Mutating a nanobody against YedF

The target was YedF, a sulfurtransferase-like selenium metabolism protein from an Armatimonadota bacterium. The site combined helical surface with neighboring strands and loops, presenting both charged side chains and exposed backbone.

Target sequence: MVEVKAVVVGSVGLGHGDEKLGGILLANFLRLLGERDSLPDYVILWNEGVKLALEDSMWINHLRNLESKGVRIILCRTCIEYFGLEGKTVVGEIGNMAQIQEILLKNVSLTV

Starting nanobody: QVQLVESGGGLVQAGDSLRLSCAASGLTISDYIMGWFRQAPGREREFVASIRGDGSDTYGTDSVKGRFAISRDNAKNTMYLQMNSLKPEDTAVYYCAAWGNPYSREPKRYWGQGTQVTVSS

The predicted pose of the binder on its target:
């Protein structure tokens, strides 16, 4: 079985379509990801996905759980700046596109 | 330059206790998630336990839960792993690590050099 090392989240939901359902699906996905015996090395948040890392987000506890288990959460710097979120994200590390690209090109990656 | 230095490893018998220390320089441990990983010969490195930078939340894997306790002393910039009821399966090189600083501009996990823990039956 191919072992995914990096999971990329680019929005505040899974899939295209109903936004409320997409948000519920993403919460379930992140919760279950953190319950696995084998965890990815990275979760990459870019585009609207950086909003998951806000203190009041419905996904924040799932992200905290992943990070506490050794998963590195990487937030897109350009995205943070675009949405005016400097200083408002409470999990993860801020990375630029070159650093994110390096991770994605050197690892088996899944975009959800 | 960041440096993490482990100490406190050794050879003990099953059921004994050890306390590992991780002294940090070049970073402030309260800004990071601090944690321990271990690697037994011929096995992949595995996560053991972590403590969040604000000092209140800890996590330990099921294999060590109830036996190992992670803590830190921010004034000494040092993290600890209290290992009780040691088993031969706990034999490994133990590494301290730091990650998850939300103010970091370079996403990087820092590692110590490791300290050997050997538990004989």
């Amino acid at each position: 079985m191919v072992e995914v090392k990096a999971v990329v989240v680019g929005s505040v939901g899974l899939g295209h379509g109903d936004e409320k359902l997409g948000g519920i699906l993403l919460a379930n996905f992140l919760r279950l990801l953190g319950e696995r015996d084998s965890l990815p090395d990275y979760v990459i948040l870019w585009n609207e996905g950086v909003k998951l890392a806000l203190e009041d987000s419905m996904w924040i506890n799932h992200l905290r759980n992943l990070e506490s288990k050794g998963v590195r959460i990487i937030l897109c710097r350009t995205c943070i700046e675009y949405f005016g979120l400097e200083g408002k994200t409470v999990v993860g590390e801020i990375g630029n596109m070159a650093q994110i690209q390096e991770i994605l090109l050197k690892n088996v990656s899944l975009t959800v | 330059q960041v440096q993490l230095v482990e100490s406190g490893g050794g050879l003990v018998q099953a059921g004994d206790s050890l306390r590992l220390s991780c002294a940090a320089s070049g970073l402030t441990i309260s800004d990071y998630i601090m944690g321990w990983f271990r690697q037994a010969p011929g096995r992949e490195r595995e996560f053991v336990a972590s403590i969040r930078g604000d000092g209140s939340d800890t996590y330990g894997t099921d294999s060590v839960k109830g036996r190992f306790a992670i803590s830190r002393d921010n004034a000494k910039n040092t993290m600890y792993l209290q290992m009780n009821s040691l088993k031969p399966e706990d034999t490994a090189v133990y590494y301290c690590a730091a990650w998850g600083n939300p103010y970091s501009r370079e996403p990087k996990r820092y590692w110590g050099q490791g300290t050997q823990v050997t538990v004989s039956s």

All structures and outcomes here were computed, so every effect on binding is a prediction rather than a measurement. Residues are numbered sequentially along each chain, without an antibody scheme.

On the target, the site ran from a helix at Arg64 to Lys69, through Gly70, into a strand bearing Arg72. It also took in Arg77, the loop and strand from Thr89 to Gly95, and Gln99. A script made each variant by mutating the incumbent, the best binder so far.

The predicted outcome of Y59S/G100R was a large loss of binding. In the starting binder, Tyr59 of CDR2 lay against target Lys69, and the backbone of Gly100 in CDR3 hydrogen-bonded to target Glu93. The variant had no reliable pose. Serine may have given up packing, or arginine may have crowded a close backbone approach.

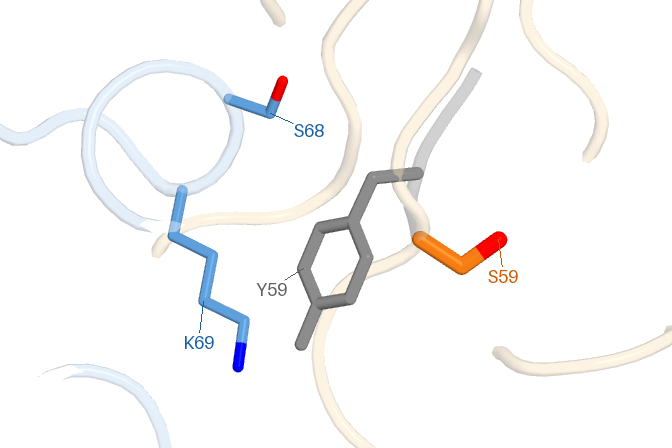
Y59S laid onto the incumbent's pose, with the old side chain gray, the new one orange, and target Ser68 and Lys69 blue. The close-ups each come from a single predicted structure, whose polar contacts are dashed; some don't hold up in repeat predictions, and the text doesn't count them.

The binder with P102M/K108D was predicted to underperform the incumbent. Both CDR3 positions had only grazed the target. Met102 now packed against target Val90 and Val91, and the backbone of Asp108 hydrogen-bonded to target Glu93. These added contacts did not explain the loss.

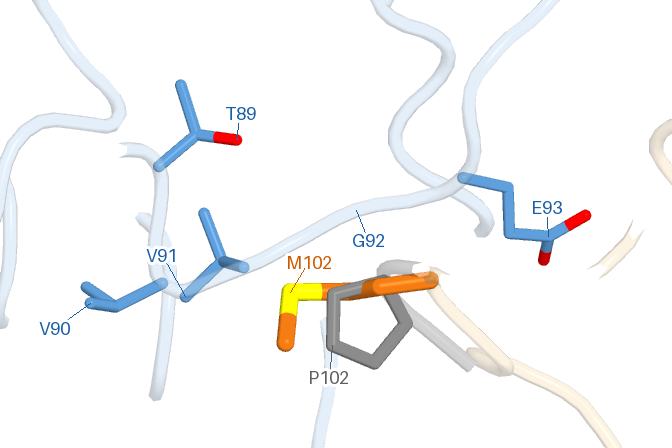
P102M beside the target stretch from Thr89 to Glu93.

In the I33L/R109Y variant, the binder's modeled hold was far weaker. Ile33 of CDR1 had rested on target Glu67, while Arg109 of CDR3 had hydrogen-bonded to the backbone of target Gly70 and packed against target Arg72 despite their like charges. No dependable pose emerged. A rigid tyrosine ring might not reproduce arginine's reach to the backbone, though the leucine could also have mattered.

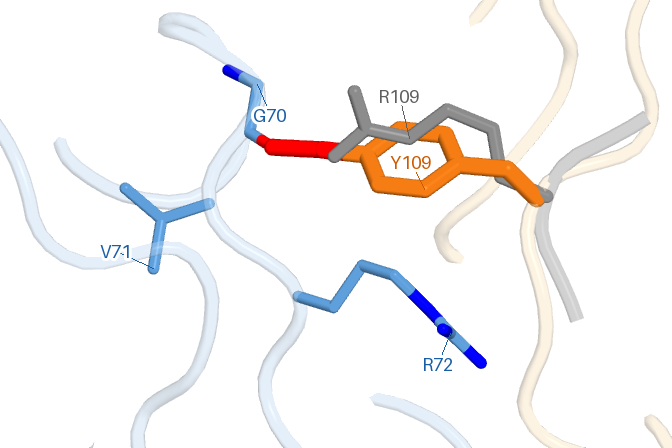
R109Y near target Gly70, Val71 and Arg72.

R52N/G100N brought a large loss of computed binding. Arg52 of CDR2 had formed a salt bridge with target Glu67, hydrogen-bonded to target Ser68 and lain against target Arg64. The variant could not be placed with confidence. Asparagine lacks the charge for that bridge, and at binder position 100 it added a side chain where glycine had approached target Glu93.

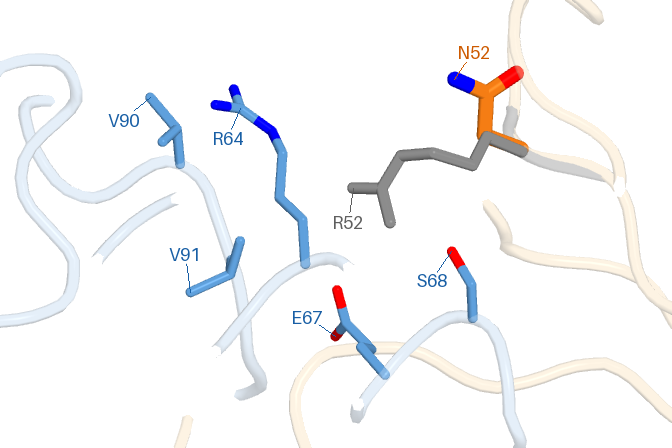
R52N laid onto the incumbent's pose near target Arg64, Glu67 and Ser68.

The binder with R52Y/R105S fell far below the incumbent in predicted binding. Its pose was uncertain. Tyrosine could not preserve the salt bridge to target Glu67, which seemed the likelier cause, because Arg105 of CDR3 had bonded to target Arg77 through backbone atoms that serine also has.

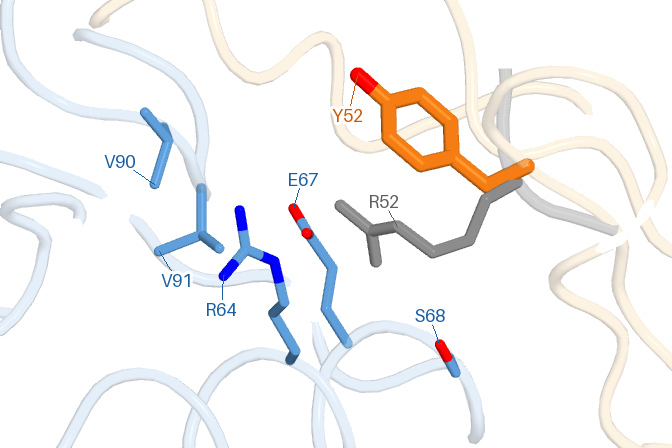
R52Y overlaid on the incumbent's pose beside target Arg64, Glu67 and Ser68.

With G100I/P102L, the expected hold on the target was much weaker. Binder Gly100 had bonded to target Glu93, and binder Pro102 had skimmed target Thr89, Gly92 and Ile94. No convincing complex formed in the model. Replacing both a flexible glycine and a constrained proline could have reshaped CDR3.

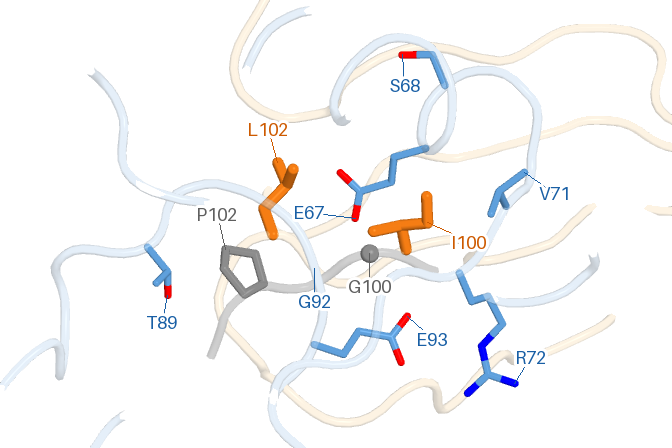
G100I/P102L laid onto the incumbent's pose, with target residues including Glu67, Thr89, Gly92 and Glu93.

R105G/K108S produced no real change in predicted binding, and the starting design stayed the incumbent. Binder Gly105 kept the backbone hydrogen bond to target Arg77 without placing a positive charge beside it, and binder Ser108 made a backbone hydrogen bond to target Glu93. Neither long basic side chain appeared essential.

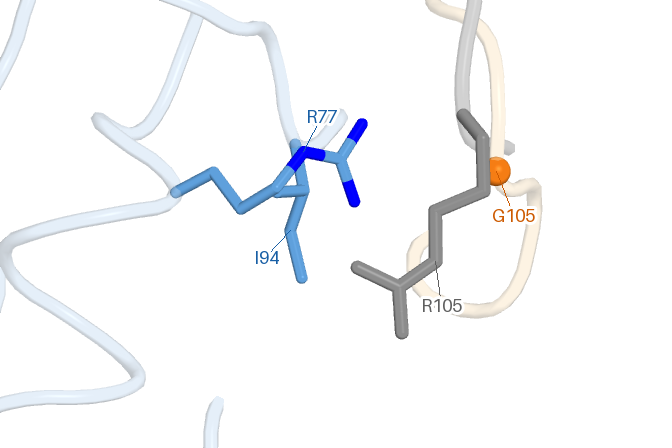
R105G beside target Arg77 and Ile94.

The binder with R52A/P102E was computed to underperform the incumbent by a wide margin. Alanine removed the side chain that had paired with target Glu67, and glutamate put a charge where proline had lightly met the target loop. Without a trustworthy pose, the new contacts could not be read.

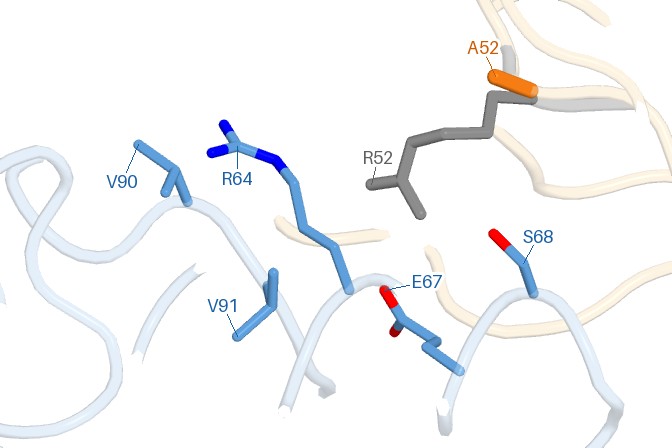
R52A set on the incumbent's pose near target Arg64, Glu67 and Ser68.

In the R52E/G100N variant, the predicted hold was far weaker. No pose was well supported. Glutamate at binder position 52 would be expected to repel target Glu67, arginine's former partner, but the glycine that bonded to target Glu93 was replaced too, so charge reversal could not take all the blame.

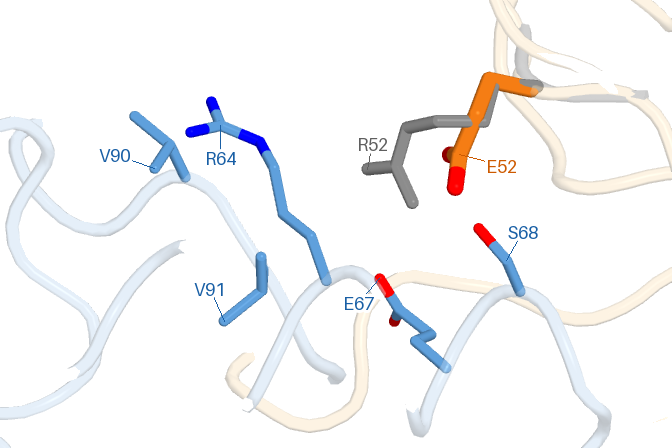
R52E laid onto the incumbent's pose beside target Arg64, Glu67 and Ser68.

The modeled outcome of S50L/P102Y was a large drop in binding. Ser50 of CDR2 had hydrogen-bonded to the backbone of target Ser68, which a leucine side chain cannot do. Tyrosine added bulk where proline had only brushed the target loop. Either might explain why the variant found no clear placement.

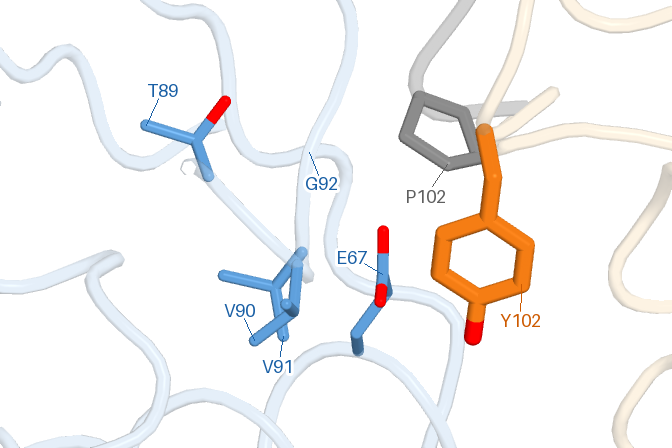
P102Y overlaid on the incumbent's pose near target Glu67 and Thr89 to Gly92.

The binder with I33V/Y59N was predicted to outbind the incumbent and took its place. Binder Val33 kept the packing on target Glu67. Binder Asn59 still met target Lys69, as tyrosine had, and now also packed against and hydrogen-bonded to target Ser68. The binder's framework Phe47 gained contact with that serine, while its Arg52 lost a hydrogen bond to it. The smaller side chains may have fitted the helix end better, though neither was tested alone.

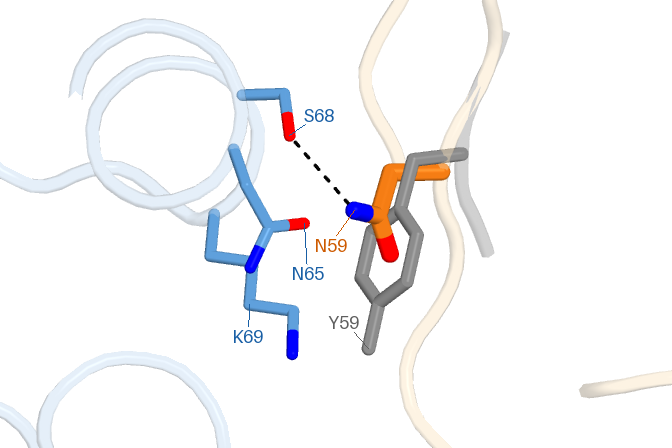
Y59N beside target Asn65, Ser68 and Lys69.

In the P102R/R105D variant, the computed hold was stronger, and both mutations were carried forward. Binder Arg102 lay against target Val90, as proline had in the incumbent. Binder Asp105 lost the backbone hydrogen bond to target Arg77 and hardly reached it. Elsewhere, binder Asn59 gained a hydrogen bond to target Asn65, and binder Trp99 met target Arg72. Relief of repulsion near target Arg77 may have contributed, although removing that same binder arginine in R105G/K108S had brought no gain.

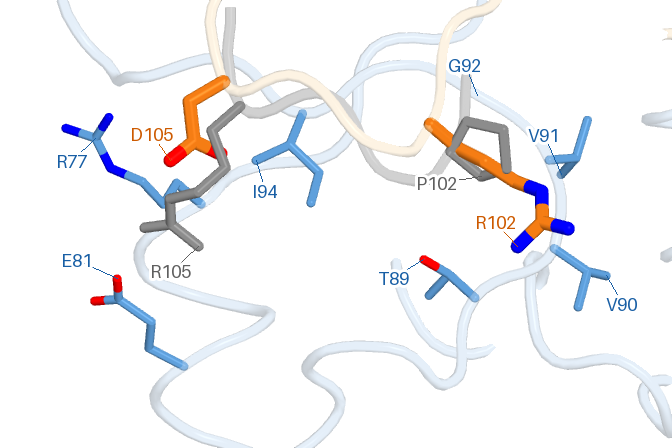
P102R/R105D with target residues including Arg77, Val90 and Ile94.

R52E/P107G led to a large loss of predicted binding. Binder Arg52 had bridged to target Glu67 and bonded to the backbone of target Arg64. Pro107 of CDR3 had nestled against target Glu93, Ile94, Gly95 and Gln99, with its backbone bonded to target Arg72. The variant lacked a credible pose, plausibly because it reversed a paired charge and removed a packing ring together.

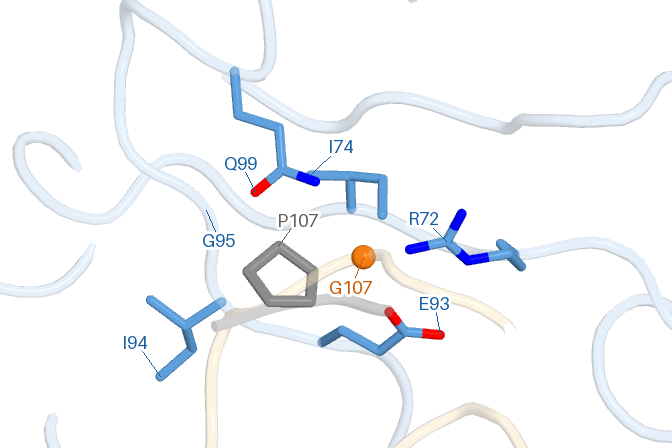
P107G laid onto the incumbent's pose near target Arg72, Glu93 to Gly95, and Gln99.

The binder with S104A/P107F underperformed the incumbent in modeled binding. Binder Ser104 had grazed target Ile94, whereas alanine made no lasting contact. Phe107 retained the packing on target Ile94, Gly95 and Gln99 and reached target Ile74 and Ile103, but it lost proline's contacts with target Arg72 and Glu93. The extra hydrophobic contact may not have repaid the loss of proline's backbone geometry.

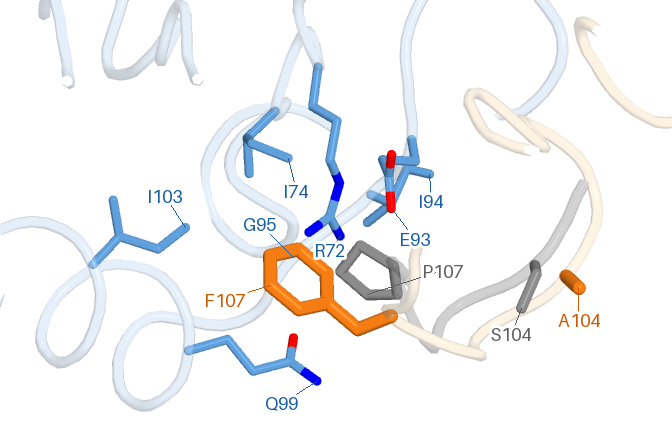
S104A/P107F with target residues including Ile74, Ile94, Gln99 and Ile103.

With N59T/R109E, the binder's predicted hold was much weaker. Binder Asn59 had hydrogen-bonded to target Asn65 and Ser68, and binder Arg109 to the backbone of target Gly70. The new pose was unresolved. Glutamate might seem a natural partner for target Arg72, but it cannot donate a hydrogen bond to a backbone carbonyl, and threonine may have been too short to replace asparagine.

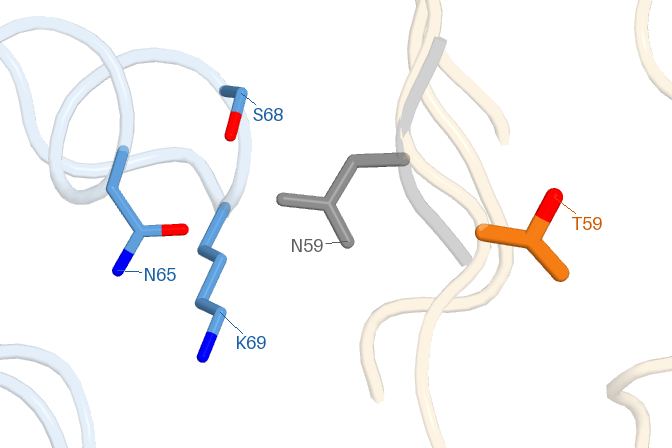
N59T set on the incumbent's pose beside target Asn65, Ser68 and Lys69.

The computed outcome of R102E/R109K was a large loss of binding. Binder Glu102 still lay on target Val90 and added a hydrogen bond to the backbone of target Val91, while binder Lys109 kept the contacts with target Gly70 and Arg72. Binder Asp57 even gained a salt bridge to target Arg64. However, binder Trp99 came away from target Arg72, and binder Pro107 from target Ile94 and Gly95. This suggested that the seating of CDR3 as a whole mattered more than the added polar contacts.

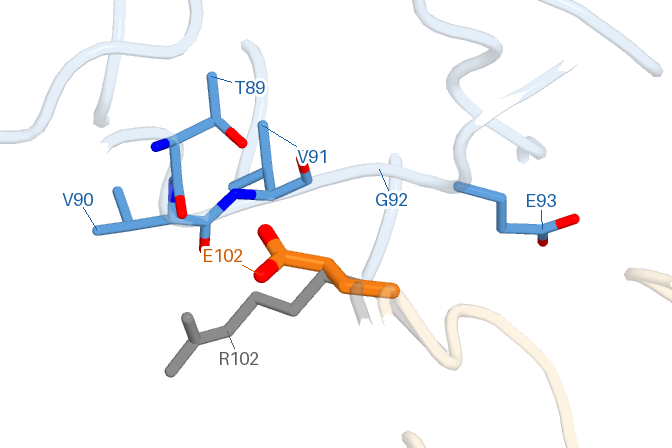
R102E beside the target stretch from Thr89 to Glu93.

The binder with V33A/G100L was predicted to trail the incumbent by far. It had no settled pose. Alanine offered less surface than valine for packing on target Glu67, and leucine added bulk where the binder's backbone had met target Glu93. Crowding or backbone strain would fit every substitution tried at Gly100, although each had a companion mutation.

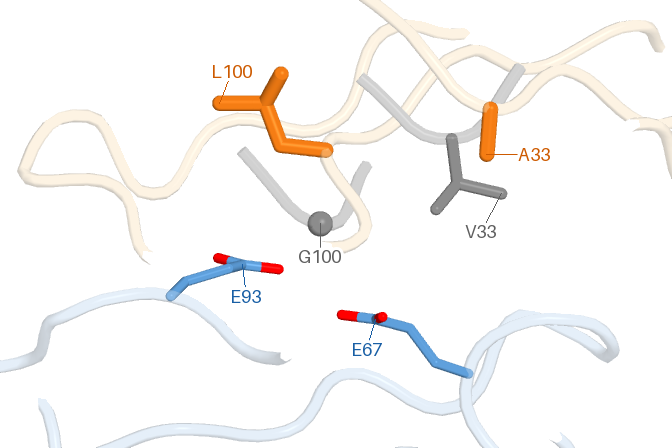
V33A/G100L near target Glu67 and Glu93.

In the S56G/D105G variant, the modeled hold was stronger, making it the incumbent. Position 56 in CDR2 made no persistent target contact before or after. Binder Gly105 restored the backbone hydrogen bond to target Arg77, while binder Arg52 stopped packing on target Arg64 and binder Asn59 lost its bond to target Asn65. Glycine may have allowed the backbone bond without arginine's repulsion, but its earlier appearance in R105G/K108S had been neutral, so S56G or the changed background could have shared the credit.

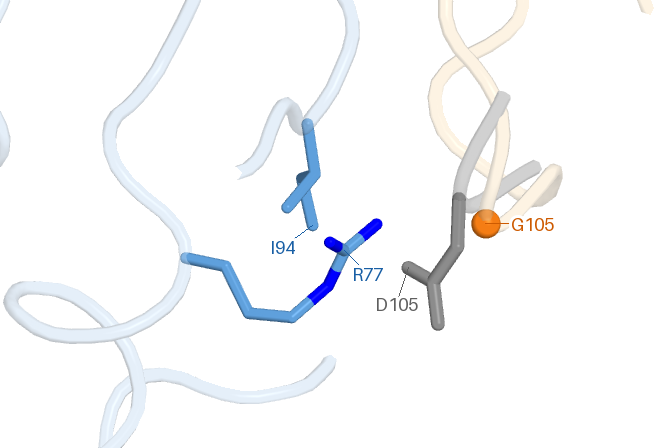
D105G beside target Arg77 and Ile94.

G105L/E106L resulted in a loss of predicted binding. Binder Leu105 gave up the backbone hydrogen bond and only brushed target Arg77. Binder Glu106 had lightly touched target Arg77, Ile94 and Gln99, whereas its replacement found no stable partner. Binder Asn59 regained target Asn65 and binder Arg102 reached target Val91, but these apparently did not compensate.

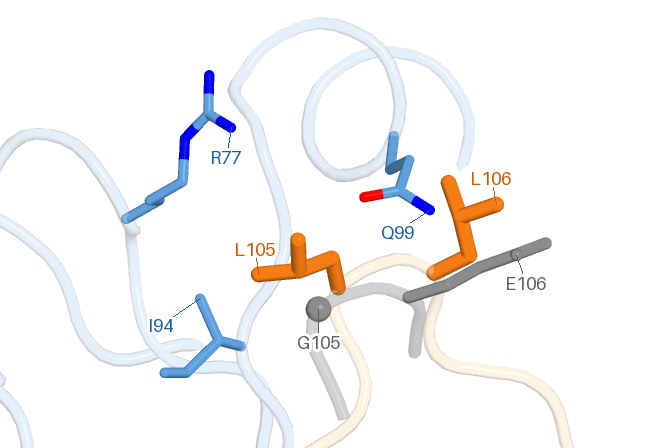
G105L/E106L near target Arg77, Ile94 and Gln99.

The best design overall carried I33V/S56G/Y59N/P102R/R105G relative to the start. It was predicted to bind far better than the starting nanobody, with a confidently modeled interface.

Final nanobody: QVQLVESGGGLVQAGDSLRLSCAASGLTISDYVMGWFRQAPGREREFVASIRGDGGDTNGTDSVKGRFAISRDNAKNTMYLQMNSLKPEDTAVYYCAAWGNRYSGEPKRYWGQGTQVTVSS

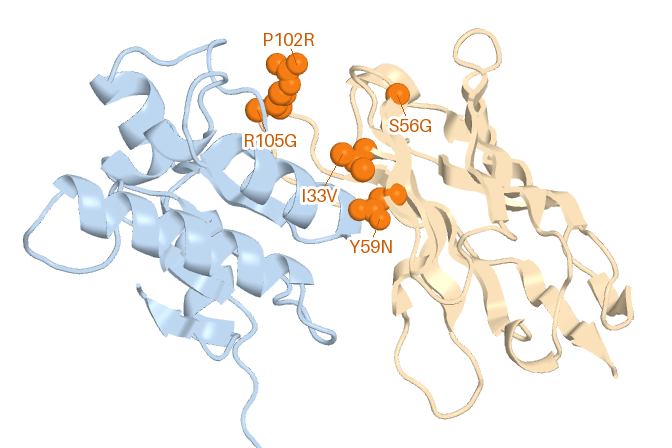
The whole final complex, with the target pale blue, the binder pale orange and the side chains that differ from the start as orange spheres.

Because mutations came in pairs, the preferences at single positions remained inferences. Along the target helix, the predictions favored a binder with Arg52 to pair with target Glu67 and a compact hydrophobic Val33 to pack against it. They also favored small polar side chains, binder Ser50 and Asn59, hydrogen-bonding to target Ser68, with the binder's aromatic Phe47 covering target Ser68 and Lys69.

In CDR3, the predictions favored close backbone contact. The binder's Trp99 and Arg109 bonded to the target backbone at Glu67 and Gly70, respectively, and both lay against target Arg72. The backbones of binder Gly100 and Lys108 met target Glu93, and that of binder Gly105 met target Arg77. Binder Pro107 supplied a compact ring against target Glu93 to Gly95 and Gln99, and binder Arg102 a long side chain against target Val90.

The predictions disfavored variants that replaced the binder's Arg52, Gly100, Pro107 or Arg109, put glutamate at its position 102, or introduced large hydrophobic side chains at its position 50 or along CDR3. They favored keeping the salt bridge and the shape of that loop over adding bulk to reach more of the target.